Student: The target is a putative pterin-4-alpha-carbinolamine dehydratase from Microlunatus. Its site spans helices and loops, and the binder is an antibody Fv.

Target: MPRLLTSEDVAVQLRDLPGWAYADDRLVREVQLATFAAALDLVVAVGGEAEEMNHHPDVDLRYDRVRFALWTHVAGGVTQYDVELAHRISALLP

Starting binder: VH: QITLKESGPTLVKPTQTLTLTCTFSGFSKKYSNMNASWIRQPPGKALEWLASIDMFDDKDNNPSLKSRLTVTKDTSKNQVVLTMTNMDPVDTATYYCARMILTGDDGMLIDIWGQGTLVTVSS VL: DIQMTQSPSSLSTSVGDRVTITCRASQDISNQLAWYQQKPGKAPKLLIYAASTLQSGVASRFSGSGSGTDFTFTISSLQPEDVATYFCQQFEGFPFTFGQGTKLEIK

Co-folded model of the target and the binder:
Amino acid sequence: MPRLLTSEDVAVQLRDLPGWAYADDRLVREVQLATFAAALDLVVAVGGEAEEMNHHPDVDLRYDRVRFALWTHVAGGVTQYDVELAHRISALLP
Amino acid sequence: QITLKESGPTLVKPTQTLTLTCTFSGFSKKYSNMNASWIRQPPGKALEWLASIDMFDDKDNNPSLKSRLTVTKDTSKNQVVLTMTNMDPVDTATYYCARMILTGDDGMLIDIWGQGTLVTVSS
Amino acid sequence: DIQMTQSPSSLSTSVGDRVTITCRASQDISNQLAWYQQKPGKAPKLLIYAASTLQSGVASRFSGSGSGTDFTFTISSLQPEDVATYFCQQFEGFPFTFGQGTKLEIK
């Protein structure tokens, strides 16, 4: 079963996740891209990783900005599955 | 299209250690989301969960079999390995590996099973 | 451990009939129940998860309902290819536990 990470665990993980923040029991990243098309392409690419894991982010797309919020519903917060998805999203960023 | 296949001995003597390998296949790139369970079914009896390992090497063993079970994985070979010590004739069963997926609000779901391998424990 | 009690243990009925199988959990498992079909010599196949969600590619004649401790699996109109053993599984937590199974046959 997915284990809920403590605030201390998340702080350690964030050291290797530049641009990500921990807020409201979520891992959050906001990215601004050059165009709407680039933002949409990022969302599609992230969607591919999410389908591979069967673990999906909350996604907010506003023209050239994308906000990702990651959490594990069954655990009620951040787990290793969210941290892994954050690393995969980071690898897709320009 | 991801498939699982169990391999290992079909006949084991009492007291010996059983080692079974589950091989994941049917993907077009390196597969890193290995969450697996081992389940067995004695002839004519209900399925019994043995052990699980997730993609982060977090492990759970059936308490009734505790120290007899070891589960490991080798992501470079797309394999999950079950080791079960001190085999006895009552352990005769079909052994399955199965994939688990994390489902949103629902937890770790078994969604794909291997075909199973019959292991007979006898002198 | 969460005990799963399934009934009936066997059932013989006619093509086109409605089939109902029940599963009871020894404690509240919310909706964390799956139903599997297993044909002789074959791997189990997932039909329904989260008590009522139909797995992709599964025929719409299969359905599930229930929450908490009492769950029902239904085949609305039995087809010849539905001859199999059906069993429930709770996935609320480890150890995963399974119903004893219902062997379904056609008269």

Tutor: Every structure and binding effect here is computed, not measured. H: and L: mark the binder's heavy and light chains, each numbered sequentially; target residues have no prefix.

Student: H:Leu102 touches Pro2, His55 and Tyr81, and its backbone hydrogen-bonds to Asn54. How does H:Leu102 to Val alter recognition?

Tutor: Predicted recognition is about unchanged, so leucine stays. Valine keeps only Pro2 and Tyr81, but new backbone bonds from H:Gly104 to His73 and Val74 may compensate.

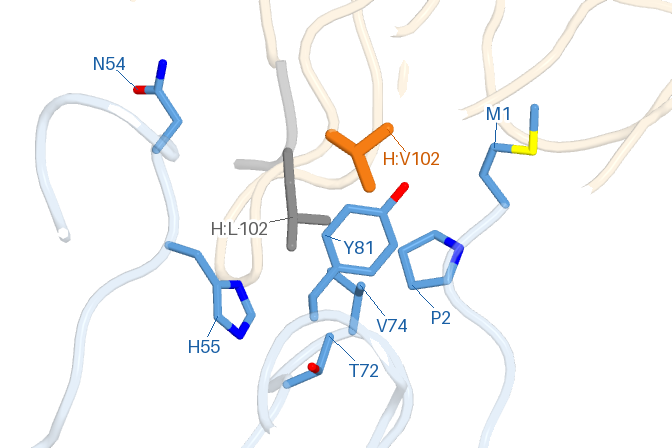
H:Leu102 to Val near Pro2, His55 and Tyr81, with the old side chain gray, the new orange and target residues blue. Each close-up shows one of several predicted models, with close polar atoms joined by dashes; some don't hold up in repeat predictions, and the text doesn't count them.

Student: H:Met108 rests against Met1 and Pro2. How does binding shift, if at all, with H:Met108 to Phe?

Tutor: It hardly shifts in the model, so methionine stays. The ring adds Tyr81, perhaps offset by H:Asp105 losing His73 and L:Phe94 losing Met1.

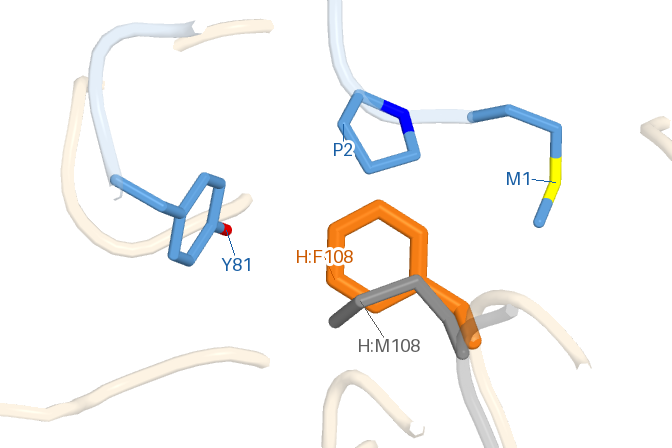
H:Met108 to Phe beside Met1, Pro2 and Tyr81.

Student: H:Ser32 hydrogen-bonds to Arg88. Is H:Ser32 to Asp, together with H:Met108 to Phe, better, worse or a tie?

Tutor: A predicted tie, so neither is kept. Aspartate forms a salt bridge with Arg88 and phenylalanine reaches Tyr81, but H:Leu102 loses His55, possibly cancelling those gains.

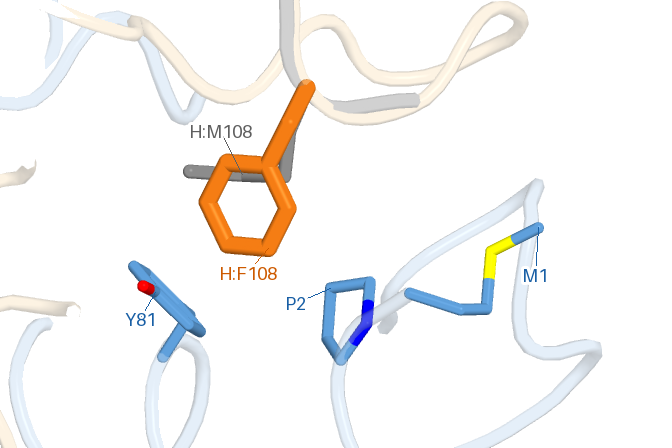
H:Met108 to Phe with Met1, Pro2 and Tyr81.

Student: H:Met55 lies against Tyr81. What is the effect of H:Met55 to Phe?

Tutor: Strongly negative in the prediction, with no reliable placement of the binder. A rigid ring may not fit where flexible methionine does.

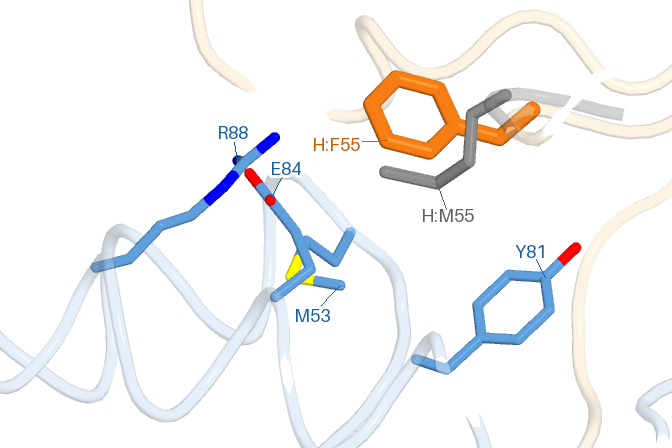
H:Met55 to Phe near Met53, Tyr81, Glu84 and Arg88.

Student: H:Lys29 has no steady target contact. Is H:Lys29 to Tyr at least as good as the best design so far?

Tutor: Yes, it is predicted to match it, but does not replace it. Tyrosine meets Glu52 and H:Lys30 pairs with Glu49, while H:Ser32 loses Arg88, apparently an even trade.

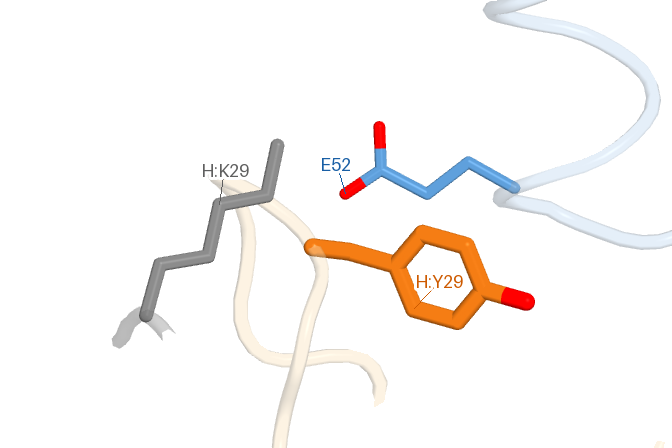
H:Lys29 to Tyr beside Glu52, with the old binder laid onto the new pose.

Student: L:Phe91 grazes Met1. Does L:Phe91 to Tyr help or hurt when paired with H:Leu102 to Gln, at that contact with Pro2, His55 and Tyr81?

Tutor: It hurts in the model, and the pose is uncertain. A polar amide may suit leucine's surroundings poorly, though either change could be responsible.

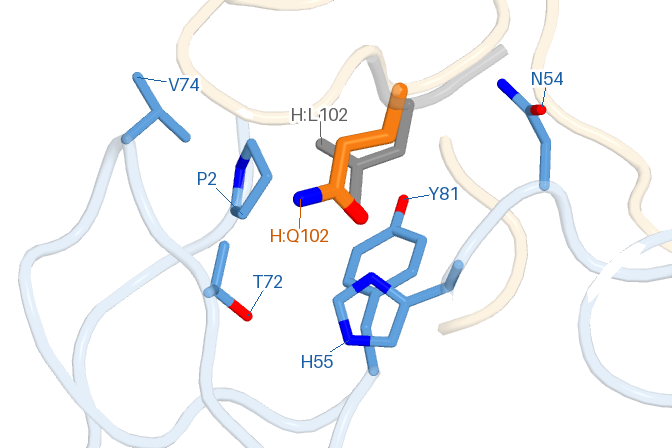
H:Leu102 to Gln near Pro2, Asn54, His55 and Tyr81.

Student: H:Asp105 leans on His73. How does H:Asp105 to Gly alter recognition?

Tutor: Predicted recognition worsens, and no dependable pose emerges. Glycine removes the side chain and may loosen the loop.

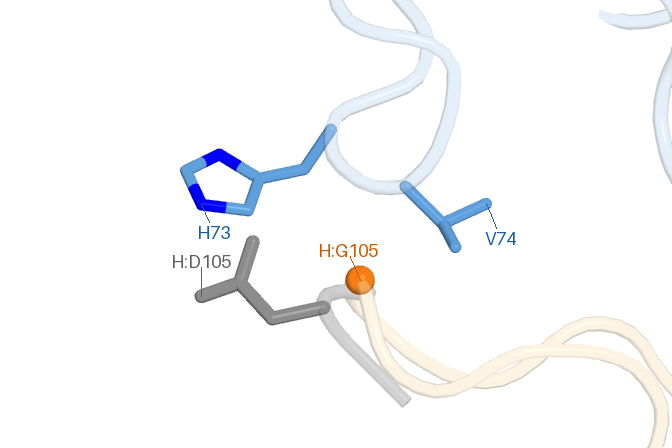
H:Asp105 to Gly beside His73 and Val74.

Student: H:Gly104 skims His73 and Val74, and H:Gly107 skims Val74. How does binding shift with H:Gly104 to Leu and H:Gly107 to Trp?

Tutor: Predicted binding shifts upward, making this the best design so far. Tryptophan covers Met1 and Val74, while leucine only brushes His56 and His73. H:Asp106 gains His55 and Thr72, although H:Leu102 loses its Asn54 bond. Burying nonpolar surface probably helps, but neither change alone can take the credit.

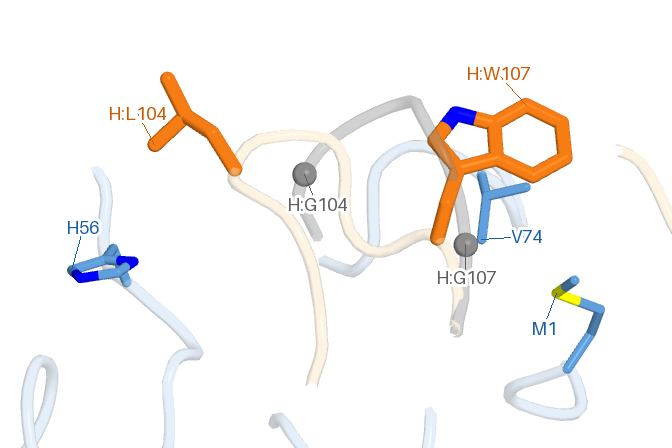
H:Gly107 to Trp and H:Gly104 to Leu near Met1, His56 and Val74.

Student: H:Phe56 contacts Gln80, Tyr81 and Glu84, and H:Asp105 now shares a backbone hydrogen bond with Val74. Is H:Phe56 to Leu with H:Asp105 to Met better, worse or a tie?

Tutor: Far worse, by prediction. Both keep those contacts and methionine adds His73, but H:Trp107 loses Met1 and H:Asp60 loses a salt bridge to Arg3. The missing ring or charge may matter; this step cannot separate them.

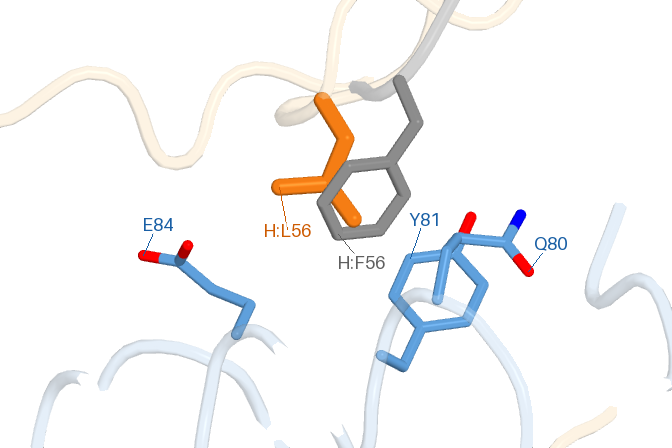
H:Phe56 to Leu against Gln80, Tyr81 and Glu84.

Student: H:Leu104 only brushes His56 and His73. What is the effect of H:Leu104 to Asn?

Tutor: Negative, as computed. Yet asparagine packs against His55 and His73 and hydrogen-bonds to the backbones of His56, Trp71, His73 and Val74. The cost of stripping water from an amide, or losing the bridge from H:Asp60 to Arg3, may outweigh these additions.

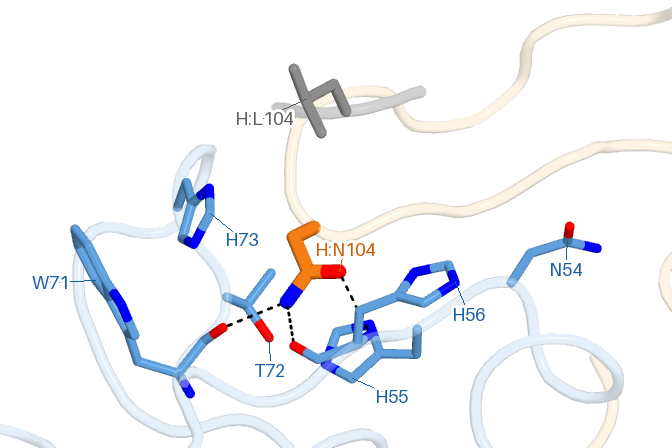
H:Leu104 to Asn near His55, His56, Trp71 and His73, with the old binder laid onto the new pose.

Student: H:Ser32 bonds to Arg88, and H:Met108 now touches Met1 and Tyr81. Does H:Ser32 to Asp with H:Met108 to Phe at least match the best design so far?

Tutor: Yes, it is predicted to surpass it, and both are kept. Aspartate pairs with Arg88, and phenylalanine adds Pro2. This pair tied earlier, so its value seems to depend on the loop carrying H:Leu104 and H:Trp107.

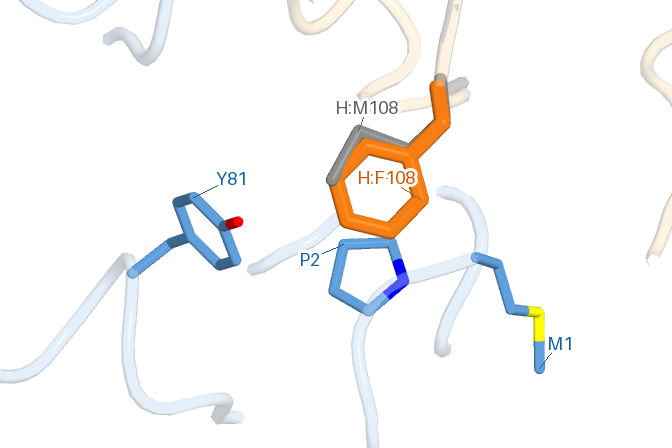
H:Met108 to Phe among Met1, Pro2 and Tyr81.

Student: H:Asn35 hydrogen-bonds to Tyr81. Does H:Asn35 to Gln help or hurt?

Tutor: It helps in the model and is carried forward. Glutamine keeps the bond and also packs against Tyr81, probably through its extra reach. H:Met55 gains Met53, while H:Asp54 loses its Tyr81 bond.

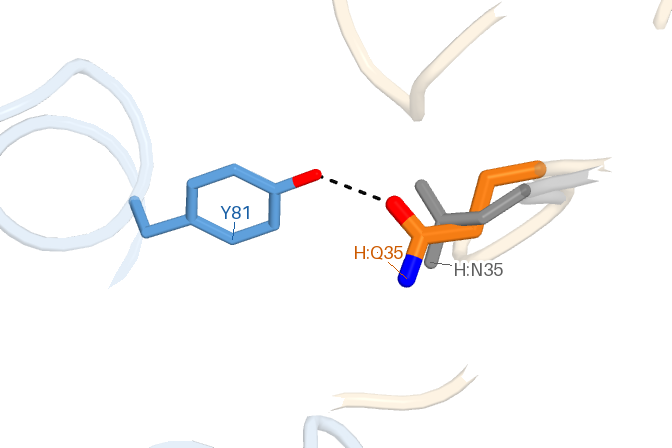
H:Asn35 to Gln beside Tyr81.

Student: H:Lys29 grazes Glu52, as H:Leu104 does His56 and His73. How do H:Lys29 to Arg and H:Leu104 to His alter recognition?

Tutor: Predicted recognition worsens. Neither new residue holds a steady contact, and H:Met55 loses Met53. As with asparagine, a polar replacement for H:Leu104 may be unfavorable, though arginine could contribute.

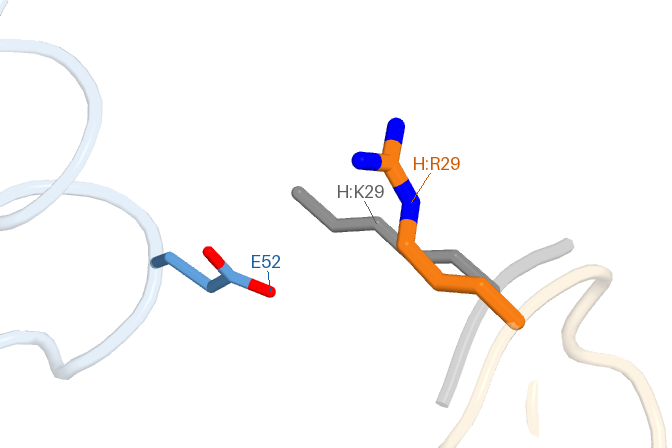
H:Lys29 to Arg near Glu52.

Student: H:Asp32 now barely reaches Arg88, and H:Asp54 barely reaches Tyr81. How does binding shift with H:Asp32 to Gln and H:Asp54 to Val?

Tutor: Predicted binding shifts sharply downward, leaving no trustworthy pose. Such faint contacts do not explain it; perhaps charge or loop shape matters.

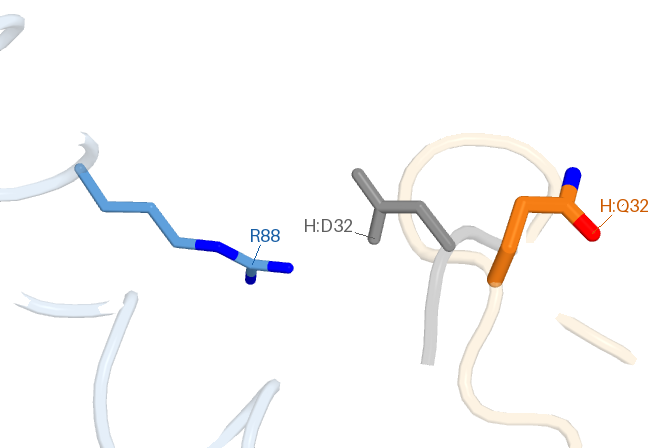
H:Asp32 to Gln near Arg88.

Student: L:Phe96 now has no steady contact. Is L:Phe96 to Trp, with H:Asp32 to Ser beside Arg88, better, worse or a tie?

Tutor: Worse, as modelled. Serine bonds to Arg88, tryptophan finds no lasting partner, and Met53 contacts H:Asn33 instead of H:Met55. The contacts leave the cause unclear.

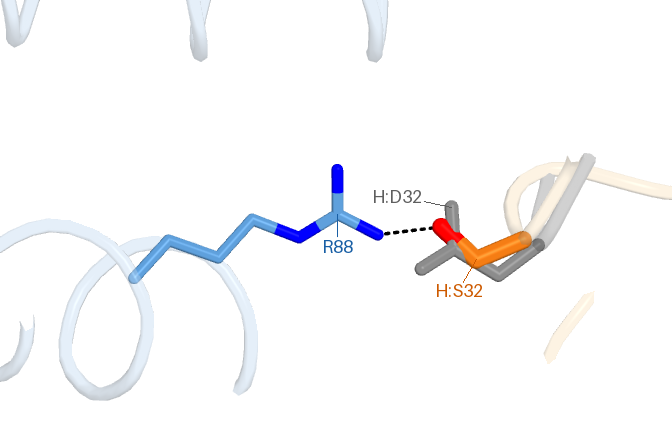
H:Asp32 to Ser near Arg88.

Student: H:Asn33 hydrogen-bonds to Arg88 and the backbone of Glu52. What is the effect of H:Asn33 to Thr?

Tutor: Strongly negative, by prediction. Threonine merely skims Glu52, Met53 and Arg88. Its shorter, branched side chain probably cannot span both partners as the amide does.

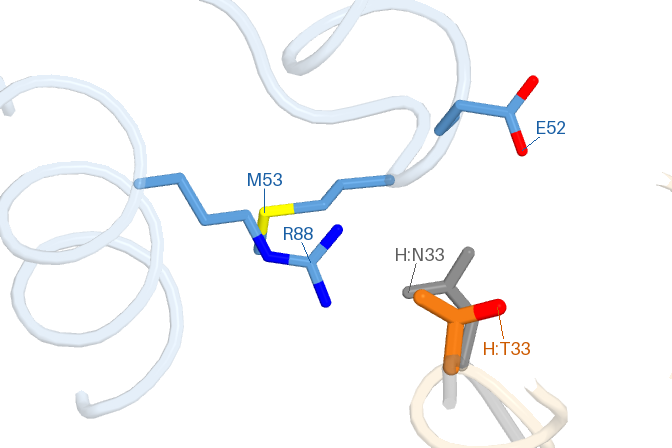
H:Asn33 to Thr near Glu52, Met53 and Arg88.

Student: H:Asp58 forms a salt bridge with Arg3, and H:Leu102 sits against Asn54, His55 and Tyr81. Does H:Asp58 to Leu with H:Leu102 to Ala at least match the best design so far?

Tutor: No, it is predicted to fall far short, with no clear pose. Removing the charge, shrinking the nonpolar side chain, or both could explain it.

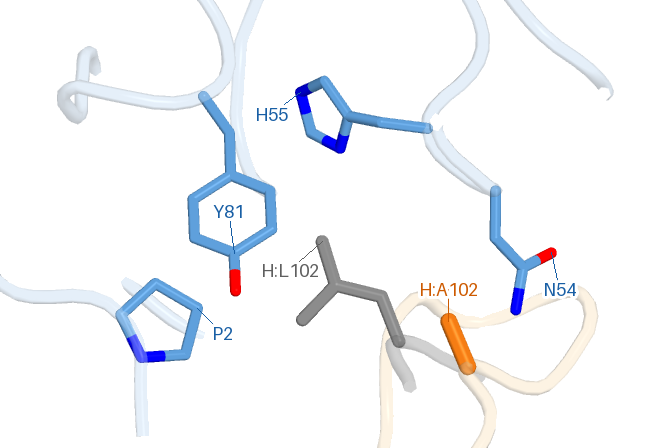
H:Leu102 to Ala near Pro2, Asn54, His55 and Tyr81.

Student: H:Lys29 grazes Glu52, and H:Gln35 bonds to and packs against Tyr81. Do H:Lys29 to Arg and H:Gln35 to Asn help or hurt?

Tutor: They hurt in the model. Arginine pairs with Glu52 and H:Asp54 regains Tyr81, but asparagine keeps only its hydrogen bond and H:Met55 loses Met53. Lost packing is a plausible cause, given glutamine's earlier benefit.

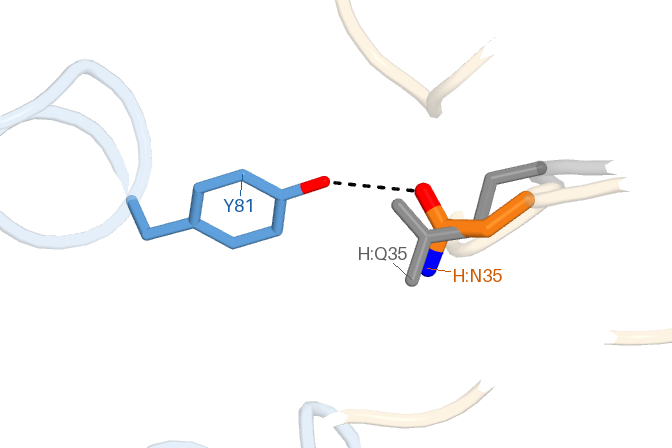
H:Gln35 to Asn beside Tyr81.

Student: Which design ranks highest overall?

Tutor: The one carrying H:Ser32 to Asp, H:Asn35 to Gln, H:Gly104 to Leu, H:Gly107 to Trp and H:Met108 to Phe. It is predicted to bind far better than the start, with a confidently modelled interface.

Its sequence: VH: QITLKESGPTLVKPTQTLTLTCTFSGFSKKYDNMQASWIRQPPGKALEWLASIDMFDDKDNNPSLKSRLTVTKDTSKNQVVLTMTNMDPVDTATYYCARMILTLDDWFLIDIWGQGTLVTVSS VL: DIQMTQSPSSLSTSVGDRVTITCRASQDISNQLAWYQQKPGKAPKLLIYAASTLQSGVASRFSGSGSGTDFTFTISSLQPEDVATYFCQQFEGFPFTFGQGTKLEIK

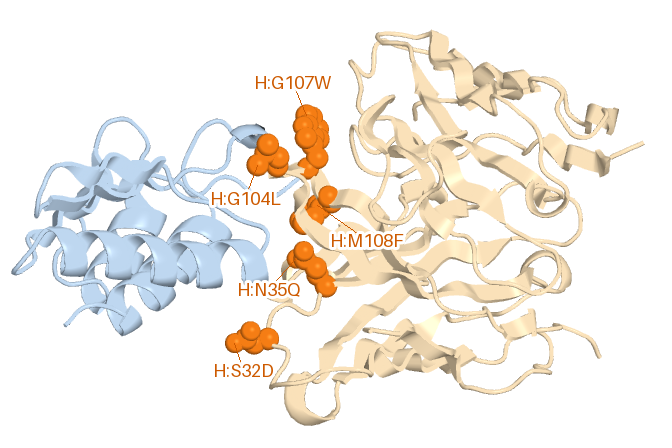
The final complex, with the target pale blue, the binder pale orange and side chains that differ from the start as orange spheres.

Student: What does this target want from a binder?

Tutor: The predictions favor surrounding Tyr81 with flexible H:Met55, aliphatic H:Leu102, aromatic H:Phe56 and H:Phe108, and the long amide of H:Gln35. Rings also cover nearby nonpolar surface, H:Phe108 at Met1 and Pro2 and H:Trp107 at Val74, though their benefit appears only in paired changes. The polar anchors are H:Asn33 at Glu52 and Arg88, H:Asp58 at Arg3, and H:Asp106 at His55 and His73.

They disfavor a ring replacing H:Met55, threonine replacing H:Asn33, glycine replacing H:Asp105, and a polar replacement for H:Leu104, even one that adds hydrogen bonds.